Client: The target is a BPL/LPL catalytic domain-containing protein from Pelagibacter.

Target sequence: MKLKRFLFKKVKSTNNTAIRLINRGNDNGIISAEIQTKGKGQRTNKWISNKGNLFISLFFKINSKFSLKKITSTNLSILKKIISNQITEKIYIKLPNDILIGKKKVCGILQEIIYQNDHKYLIVGIGINIINCPNILNYPTTFLNNYSKKKINKIKIINKIKLNFEKKYKG

Starting minibinder: MKVTVIIEDKNGKKTKYEMEDEDFLEFVWKLIGLALELFIENENITTIKIKDEDGNELMRIRRIKKE

Predicted starting complex, target first:
């Protein structure tokens, strides 16, 4: 499968943008935004938008015989591997949605299943804290630049995510 | 650990269920599977949201109408 790229400067939510693109007849894609004003994944609290952090959503068709448990584990494993290559600190998956450094969240996913007529889509929303982290009540967070001496290349991370998802999901 | 399931139908009616089990992860996966079956069998359901006890959204299932 080859994911189409959709690049935005500012969106409310990359997951909601994915829904609109599906409605417009796109059957797959990767959406990236520099600024996300209404980020999801937490108590609907507003996220302070920052150009240095990663906000993307992938969307693609899935068949009727899918295992969301396997998909979730696979997607988190892909992200763990990519993030691990950026830093030396050990990282951990906290199922079902989070990747941690120590006990602090550095990455999270929010998945949505979309039914449209006879088609099913998976949306995989991904947030990675690179240069700062949101203040999430009762949930410690961190960011990658705390654990790396070299500049972290956001575009290279997005490209690795795209490539790994394209290899994993045949669409 | 507690899980909240919110089911919305086409009329905007929301029904909220709170459920608890000691094996949180197995429970969450079972609930998602049941929610998918219910969603497929009942076309009046437009949205199902699954949240943890801290209010974090774990999964969402939505029906999009094509006009």
């Amino acid at each position: 499968m080859k994911l189409k790229r959709f690049l935005f400067k500012k969106v409310k939510s990359t997951n909601n943008t994915a829904i609109r693109l599906i409605n417009r007849g796109n059957d797959n894609g990767i959406i990236s935004a520099e600024i996300q004003t209404k980020g999801k994944g937490q108590r609907t609290n507003k996220w302070i938008s920052n150009k240095g952090n990663l906000f993307i959503s992938l969307f693609f068709k899935i068949n009727s015989k899918f295992s969301l448990k396997k998909i979730t584990s696979t997607n988190l494993s892909i992200l763990k591997k990519i993030i691990s290559n950026q830093i030396t600190e050990k990282i951990y998956i906290k199922l079902p949605n989070d990747i941690l450094i120590g006990k602090k969240k550095v990455c999270g996913i929010l998945q949505e299943i979309i039914y449209q007529n006879d088609h099913k889509y998976l949306i995989v929303g991904i947030g990675i804290n690179i240069i700062n982290c949101p203040n999430i009540l009762n949930y410690p967070t961190t960011f990658l630049n705390n654990y790396s001496k070299k500049k972290i290349n956001k575009i290279k991370i997005i490209n690795k995510i795209k490539l790994n998802f394209e290899k994993k999901y045949k669409g | 650990m507690k899980v909240t399931v919110i089911i919305e139908d086409k009329n905007g009616k929301k029904t909220k269920y709170e459920m608890e089990d000691e094996d949180f992860l197995e429970f969450v996966w079972k609930l998602i599977g049941l929610a998918l079956e219910l969603f497929i069998e009942n076309e009046n359901i437009t949205t199902i949201k699954i949240k943890d006890e801290d209010g974090n959204e774990l999964m969402r299932i939505r029906r999009i109408k094509k006009e």

Consultant: All the structures and binding changes discussed here are computational predictions, not experimental observations.

Client: With the starting binder as the reference, what does Arg62Glu/Ile64Leu do?

Consultant: It gives a large predicted loss. Arg62, on the binder's fourth strand, forms a salt bridge with target Glu112, hydrogen-bonds to Asn16 and lies against Ile19 and Ile114. Glutamate keeps only the backbone bonds to target Ile113 and Tyr115, and is probably repelled by Glu112. In the following loop, Leu64 trades target Ile19 for Ile22 and Asn23.

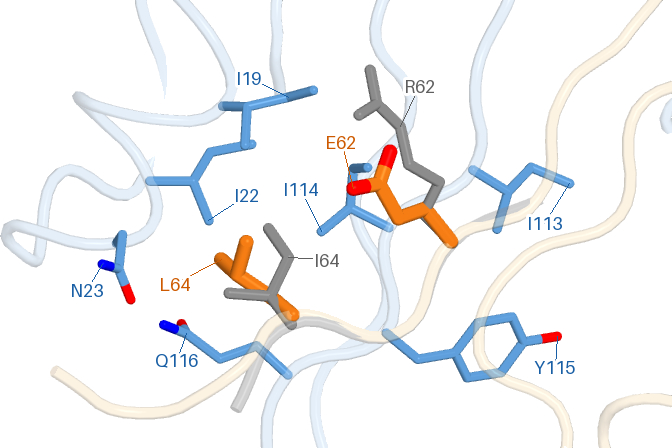
Arg62Glu/Ile64Leu near target Ile19, Ile22, Asn23 and Ile114, with old side chains gray, new ones orange and target residues blue. The close-ups each come from a single predicted structure, whose polar contacts are dashed; the text goes by what most predictions agree on, which may be fewer bonds.

Client: What about Trp29Glu, in the binder's helix?

Consultant: This mutant is predicted to bind more weakly. Tryptophan rests against target Leu68, Lys69, Thr72 and Pro96, whereas glutamate hydrogen-bonds to the backbone of target Lys70 and Ile71. Binder Glu26 also loses its salt bridge to Lys69. The new polar bonds apparently cannot replace the broad aromatic surface.

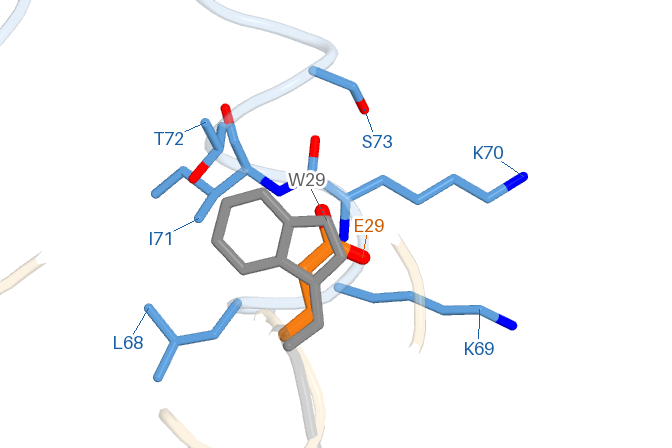
Trp29Glu beside target Leu68 through Ser73, with the old binder overlaid on the new pose.

Client: And Glu67Asn, at the binder's C-terminus?

Consultant: The swap is predicted to be tolerated, with essentially no change. Neither side chain makes a lasting contact with the target, and the reference stays.

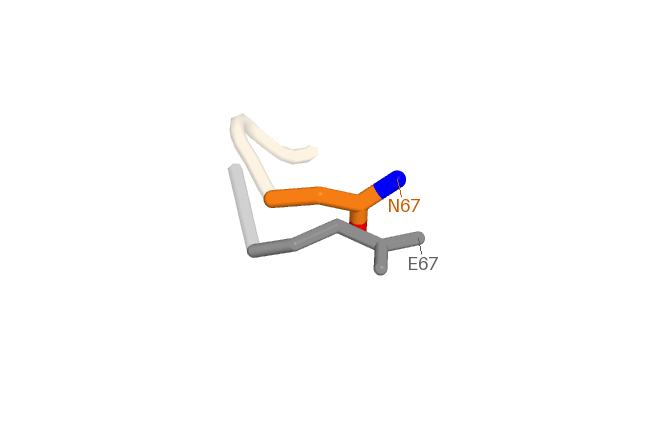
Glu67Asn, with no target residue near enough to draw.

Client: How does Glu57Val/Arg62Glu/Ile64Val fare?

Consultant: It is far inferior by the score. The mutant cannot be placed reliably, so its contacts are unknown. In the reference, binder Glu57 meets target Asn97 and Leu110, and Ile64 meets target Ile19, Ile114 and Gln116. Glu62 is again a suspect, though not isolated here.

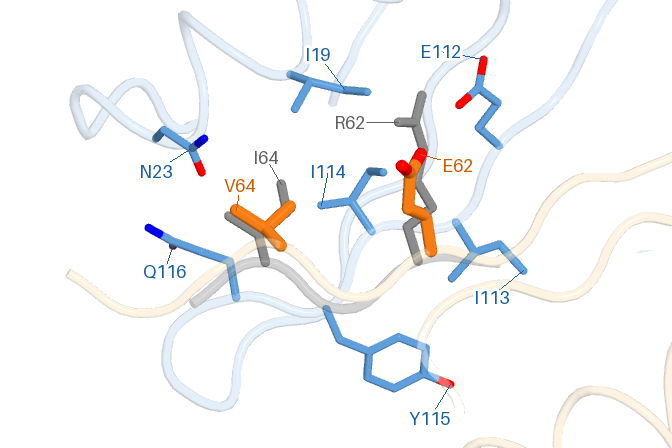
Arg62Glu and Ile64Val with target Ile19, Asn23 and Glu112 through Gln116.

Client: What happens with Leu38Pro/Leu58Ile/Met59Leu?

Consultant: The modelled interface deteriorates. Binder Ile58 stays against target Pro96 and adds a backbone hydrogen bond to Asn97, but Leu59 loses methionine's contacts with target Glu112 and Ile113. Binder position 38 has no stable target contact, yet proline lacks an amide hydrogen and could distort the helix. The blame cannot be assigned to one swap.

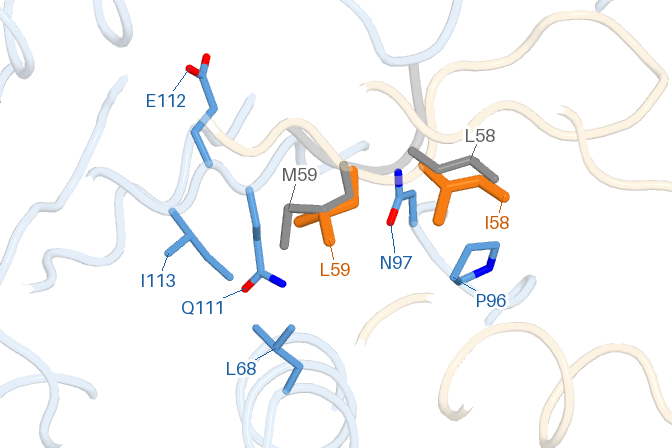
Leu58Ile and Met59Leu near target Leu68, Pro96, Asn97 and Gln111 through Ile113.

Client: And Trp29Arg/Met59Tyr/Ile61Met/Lys65Gln?

Consultant: That is predicted to be very damaging, and no trustworthy binding geometry emerges. Binder Lys65 only grazes the target, but Trp29, Met59 and Ile61 together cover target Leu68, Pro96, Ile113 and Tyr115. Introducing a charge and new shapes across this hydrophobic surface plausibly spoils the fit.

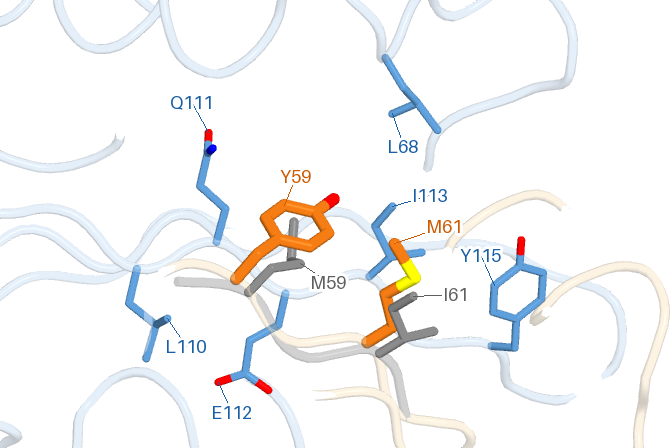
Met59Tyr and Ile61Met with target Leu68, Gln111, Ile113 and Tyr115.

Client: What does Arg62Glu do alone?

Consultant: It is predicted to bind far more weakly, so this swap suffices for a large loss. The mutant's placement is uncertain, but the likely cause is an acid facing target Glu112, where arginine offers the opposite charge.

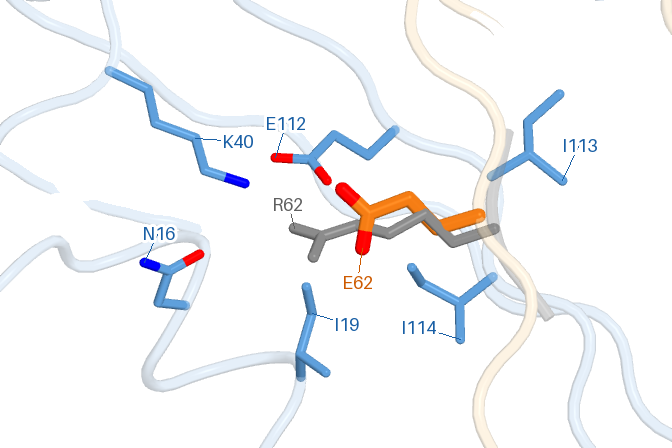
Arg62Glu near target Asn16, Ile19, Lys40, Glu112 and Ile114.

Client: What about Arg60Trp/Arg62Trp?

Consultant: The predicted loss is large, with no dependable structure to inspect. In the reference, both arginines pair through their backbones with the target strand spanning Gln111 to Tyr115. The bulky rings may crowd that pairing, and the salt bridge from binder Arg62 is no longer possible.

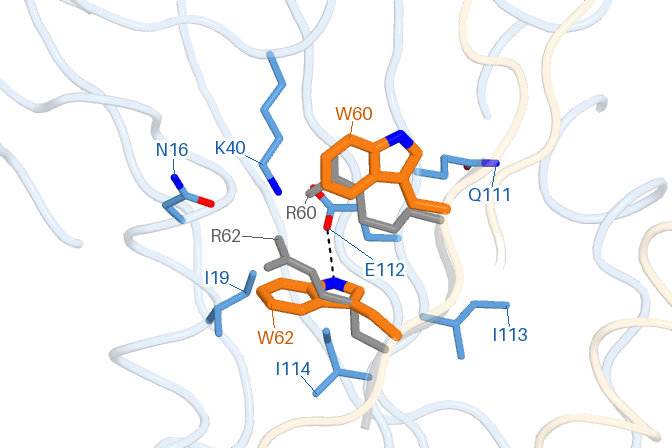
Arg60Trp/Arg62Trp beside target Ile19, Lys40 and Gln111 through Ile114.

Client: How does Tyr17Lys/Glu57Val compare?

Consultant: It is about level by the score, so the reference stands. Binder position 17 does not steadily engage the target either way. Val57 keeps contact with target Leu110 but drops the backbone bond to Asn97, while binder Arg60 gains a salt bridge to target Glu112 and is no longer close to the like-charged Lys40. These changes may offset each other.

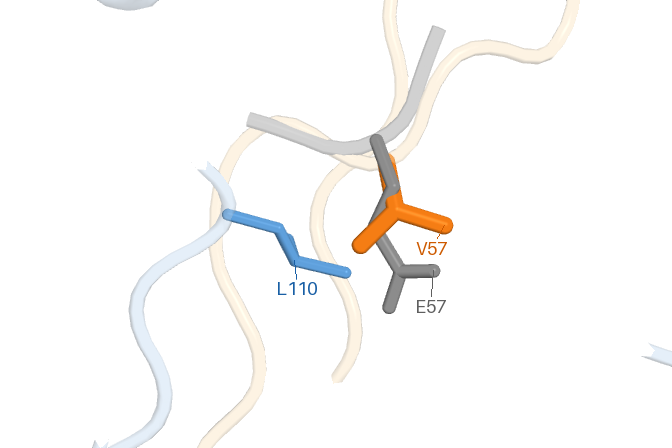
Glu57Val next to target Leu110.

Client: And Phe39Met/Glu57Ile/Met59Leu?

Consultant: The modelled interface improves, and this mutant becomes the reference. Binder Met39 still touches target Tyr115, Leu59 keeps target Leu68, Gln111 and Ile113, and Ile57 lies against target Leu110 without the Asn97 bond. Binder Arg60 gains the Glu112 salt bridge, although Trp29 and Leu36 lose target Leu68 and Tyr115, respectively. Isoleucine may suit the nonpolar Leu110, but the Val57 mutant shows similar changes without a gain, so the contacts do not fully explain this.

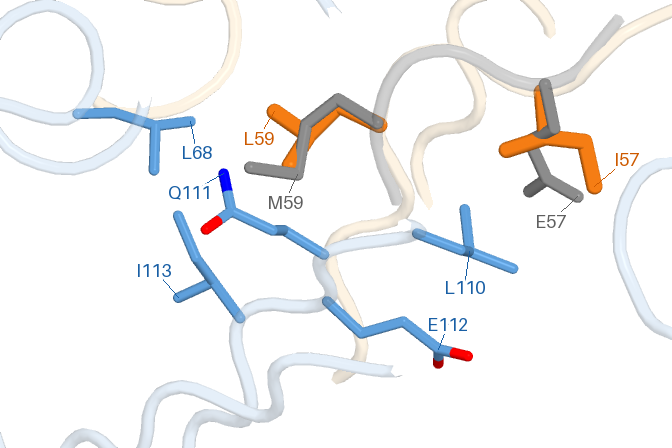
Glu57Ile and Met59Leu with target Leu68 and Leu110 through Ile113.

Client: From there, what does Leu58Ser/Arg63Tyr/Ile64Trp do?

Consultant: It is far inferior by the score, and its position on the target is unresolved. Serine removes the hydrophobic side chain beside target Pro96, and tryptophan may be too large for the site by target Ile19, Asn23 and Ile114. Binder Arg63 has only a marginal contact to lose.

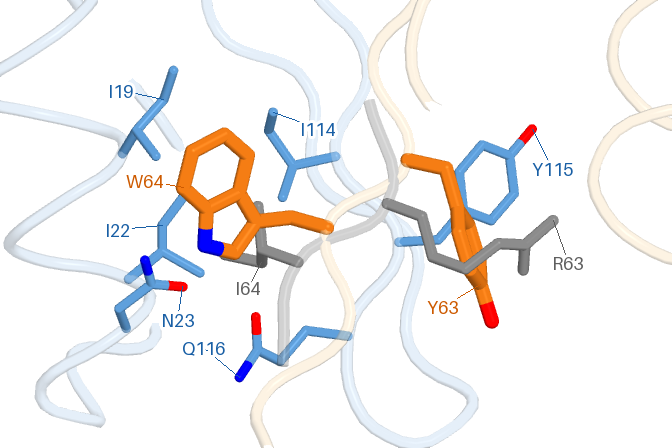
Arg63Tyr and Ile64Trp near target Ile19, Asn23 and Ile114 through Gln116.

Client: What about Leu59Glu/Ile64Val?

Consultant: Much weaker binding is predicted, without a reliable arrangement of the complex. Binder Leu59 sits against target Leu68 and Ile113, where burying a carboxylate would probably be costly. Valine also shortens the side chain at 64, and its share is unknown.

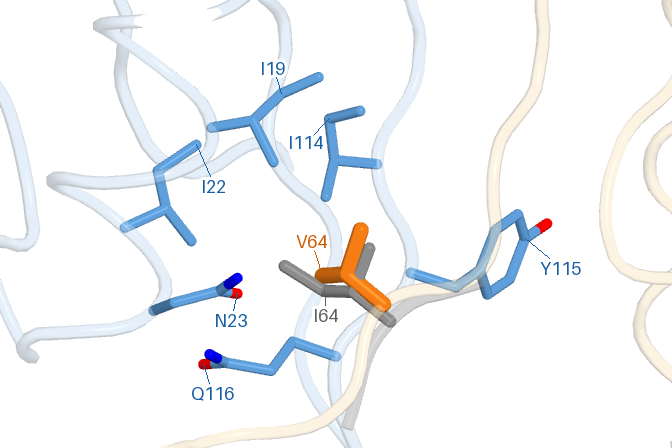
Ile64Val with target Ile19, Ile22, Asn23, Ile114 and Gln116.

Client: How does Arg62Met fare?

Consultant: It is predicted to be tolerated, leaving the reference unchanged. Methionine loses target Ile19 but retains Ile114 and the backbone bonds to Ile113 and Tyr115. Arginine makes no steady salt bridge in this reference anyway, which suggests that position 62 can do without a positive charge.

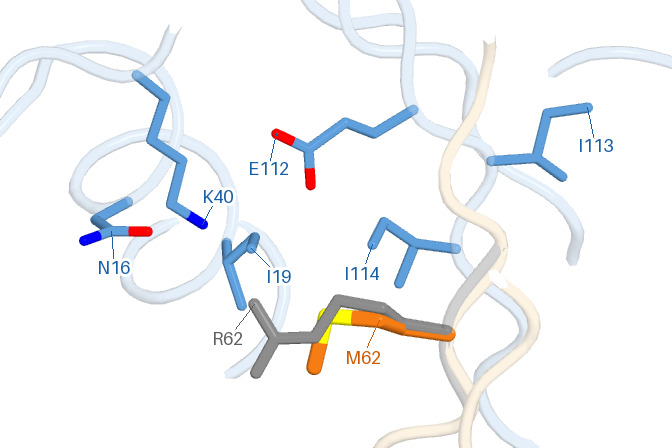
Arg62Met beside target Ile19, Glu112, Ile113 and Ile114.

Client: And Leu58Ile/Arg62Glu/Ile64Val?

Consultant: This brings a large predicted loss, and the model is too uncertain to give contacts. The swaps at 58 and 64 are conservative, whereas Glu62 would again put an acid near target Glu112. That fits the other Glu62 mutants, though the accompanying swaps may contribute.

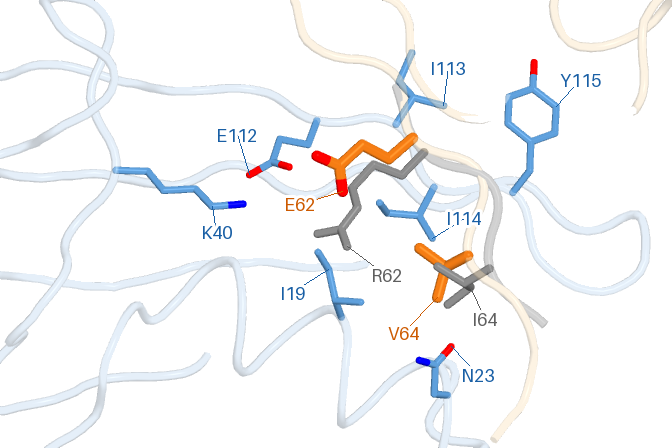
Arg62Glu and Ile64Val near target Ile19, Lys40 and Glu112 through Tyr115.

Client: What does Ile40Asp do in the helix?

Consultant: It is predicted to bind more tightly and becomes the reference. Isoleucine only brushes target Tyr115 and Lys120. Aspartate sits against Tyr115, hydrogen-bonds to it and forms a salt bridge with Lys120. Binder Leu36 also regains Tyr115 and adds a backbone hydrogen bond to it. This lone swap earns the credit, probably because a carboxylate complements a hydroxyl and a positive amine.

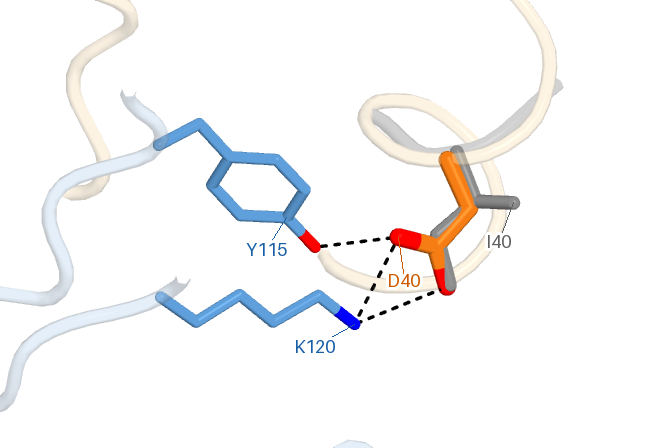
Ile40Asp with target Tyr115 and Lys120.

Client: What about Arg62Leu/Ile64Leu?

Consultant: The pair is predicted to be advantageous and is carried forward. Binder Leu62 gives up the salt bridge to target Glu112, present again in the reference, but keeps Ile19, Ile114 and the backbone pairing. Leu64 exchanges target Ile19 for Asn23, and binder Leu58 and Leu59 lose target Pro96 and Ile113, respectively. Leucines may fit this isoleucine-rich patch better, but the contacts do not clearly account for the gain.

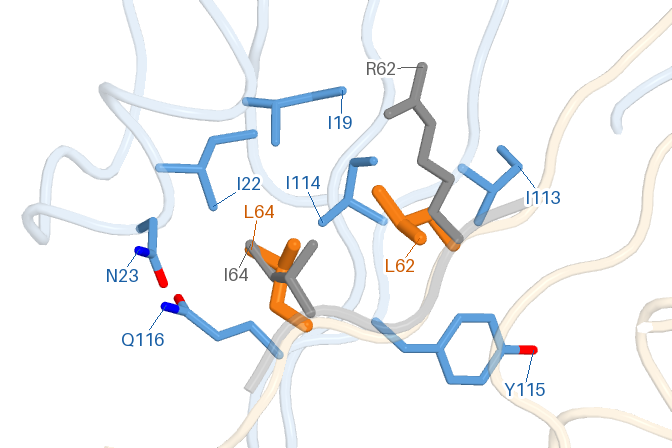
Arg62Leu/Ile64Leu near target Ile19, Asn23 and Ile113 through Gln116.

Client: And Phe27Met/Thr47Glu/Leu59Thr/Glu67Asn?

Consultant: This mutant is superior by the score and takes over as the reference. Binder Thr59 trades leucine's contact with target Leu68 for a hydrogen bond to the Gln111 backbone. Binder Asn67 and Leu58 gain backbone hydrogen bonds to target Asn117 and Asn97, respectively, while positions 27 and 47 make no persistent contact. The added bonds may help, but no swap is isolated here, and Glu67Asn alone is neutral in the starting binder.

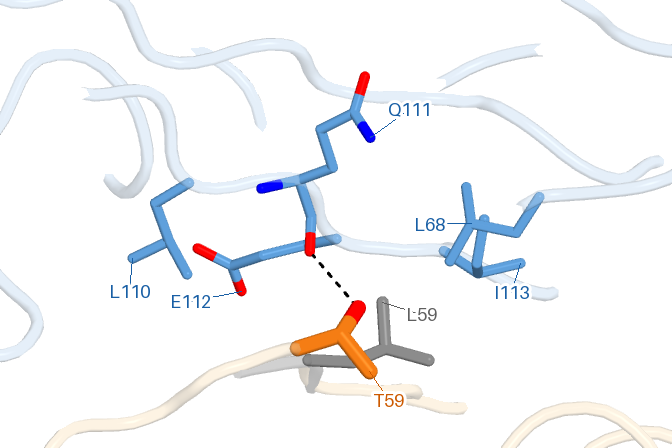
Leu59Thr beside target Leu68 and Leu110 through Ile113.

Client: What happens with Met39Phe/Asp40Ile?

Consultant: The modelled interface deteriorates, so the reference stays. Binder Phe39 touches target Tyr115 as methionine does, but Ile40 forfeits the Tyr115 hydrogen bond and the Lys120 salt bridge. The backbone bonds involving binder Leu36 and Asn67 disappear too, as does Arg63's contact with Tyr115. Given the result for Ile40Asp alone, losing aspartate is the likelier cause.

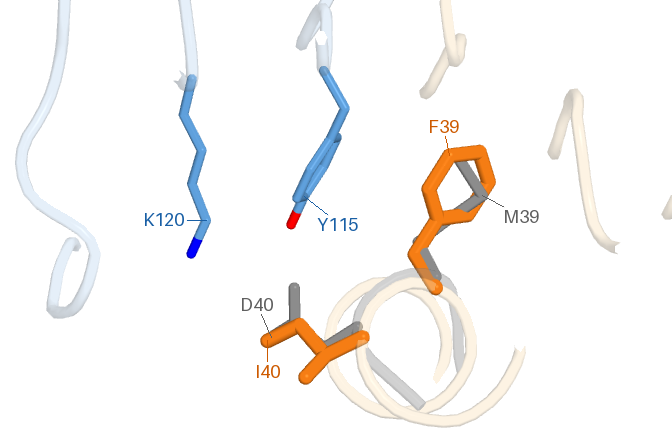
Met39Phe/Asp40Ile with target Tyr115 and Lys120.

Client: Which design is best overall?

Consultant: The one carrying Phe27Met/Phe39Met/Ile40Asp/Thr47Glu/Glu57Ile/Met59Thr/Arg62Leu/Ile64Leu/Glu67Asn. It shows a large predicted gain over the start, with a confidently modelled interface.

Its sequence: MKVTVIIEDKNGKKTKYEMEDEDFLEMVWKLIGLALELMDENENITEIKIKDEDGNILTRILRLKKN

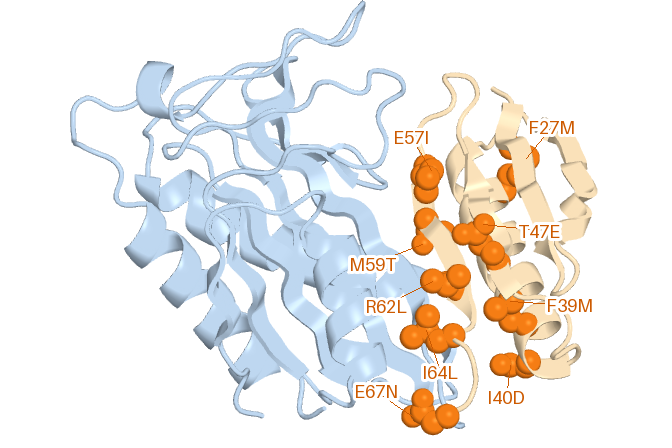
The final complex, with the target pale blue, the binder pale orange and side chains that differ from the start as orange spheres.

Client: So what does this target want from a binder?

Consultant: The predictions favor a strand whose backbone, at binder positions 60, 62 and 64, pairs with target Ile113 and Tyr115. Medium-sized hydrophobic side chains suit 62 and 64, against target Ile19 and Ile114, although arginine also serves at 62. Binder Arg60 complements target Glu112, and binder Ile57 and Ile61 cover target Leu110 and Ile113. Position 59 accepts methionine, leucine or a hydrogen-bonding threonine.

On the helix, they favor Trp29 against target Lys69, Thr72 and Pro96, with nonpolar residues at binder positions 25, 32, 36 and 39. Acids fit where they meet target lysines: Glu26 with Lys69, and especially Asp40 with Lys120 and the neighboring Tyr115.

They most clearly disfavor glutamate at binder positions 62 and 29. On the weaker evidence of combined swaps, they also argue against a charge at 59, bulky aromatics along the pairing strand and proline within the helix.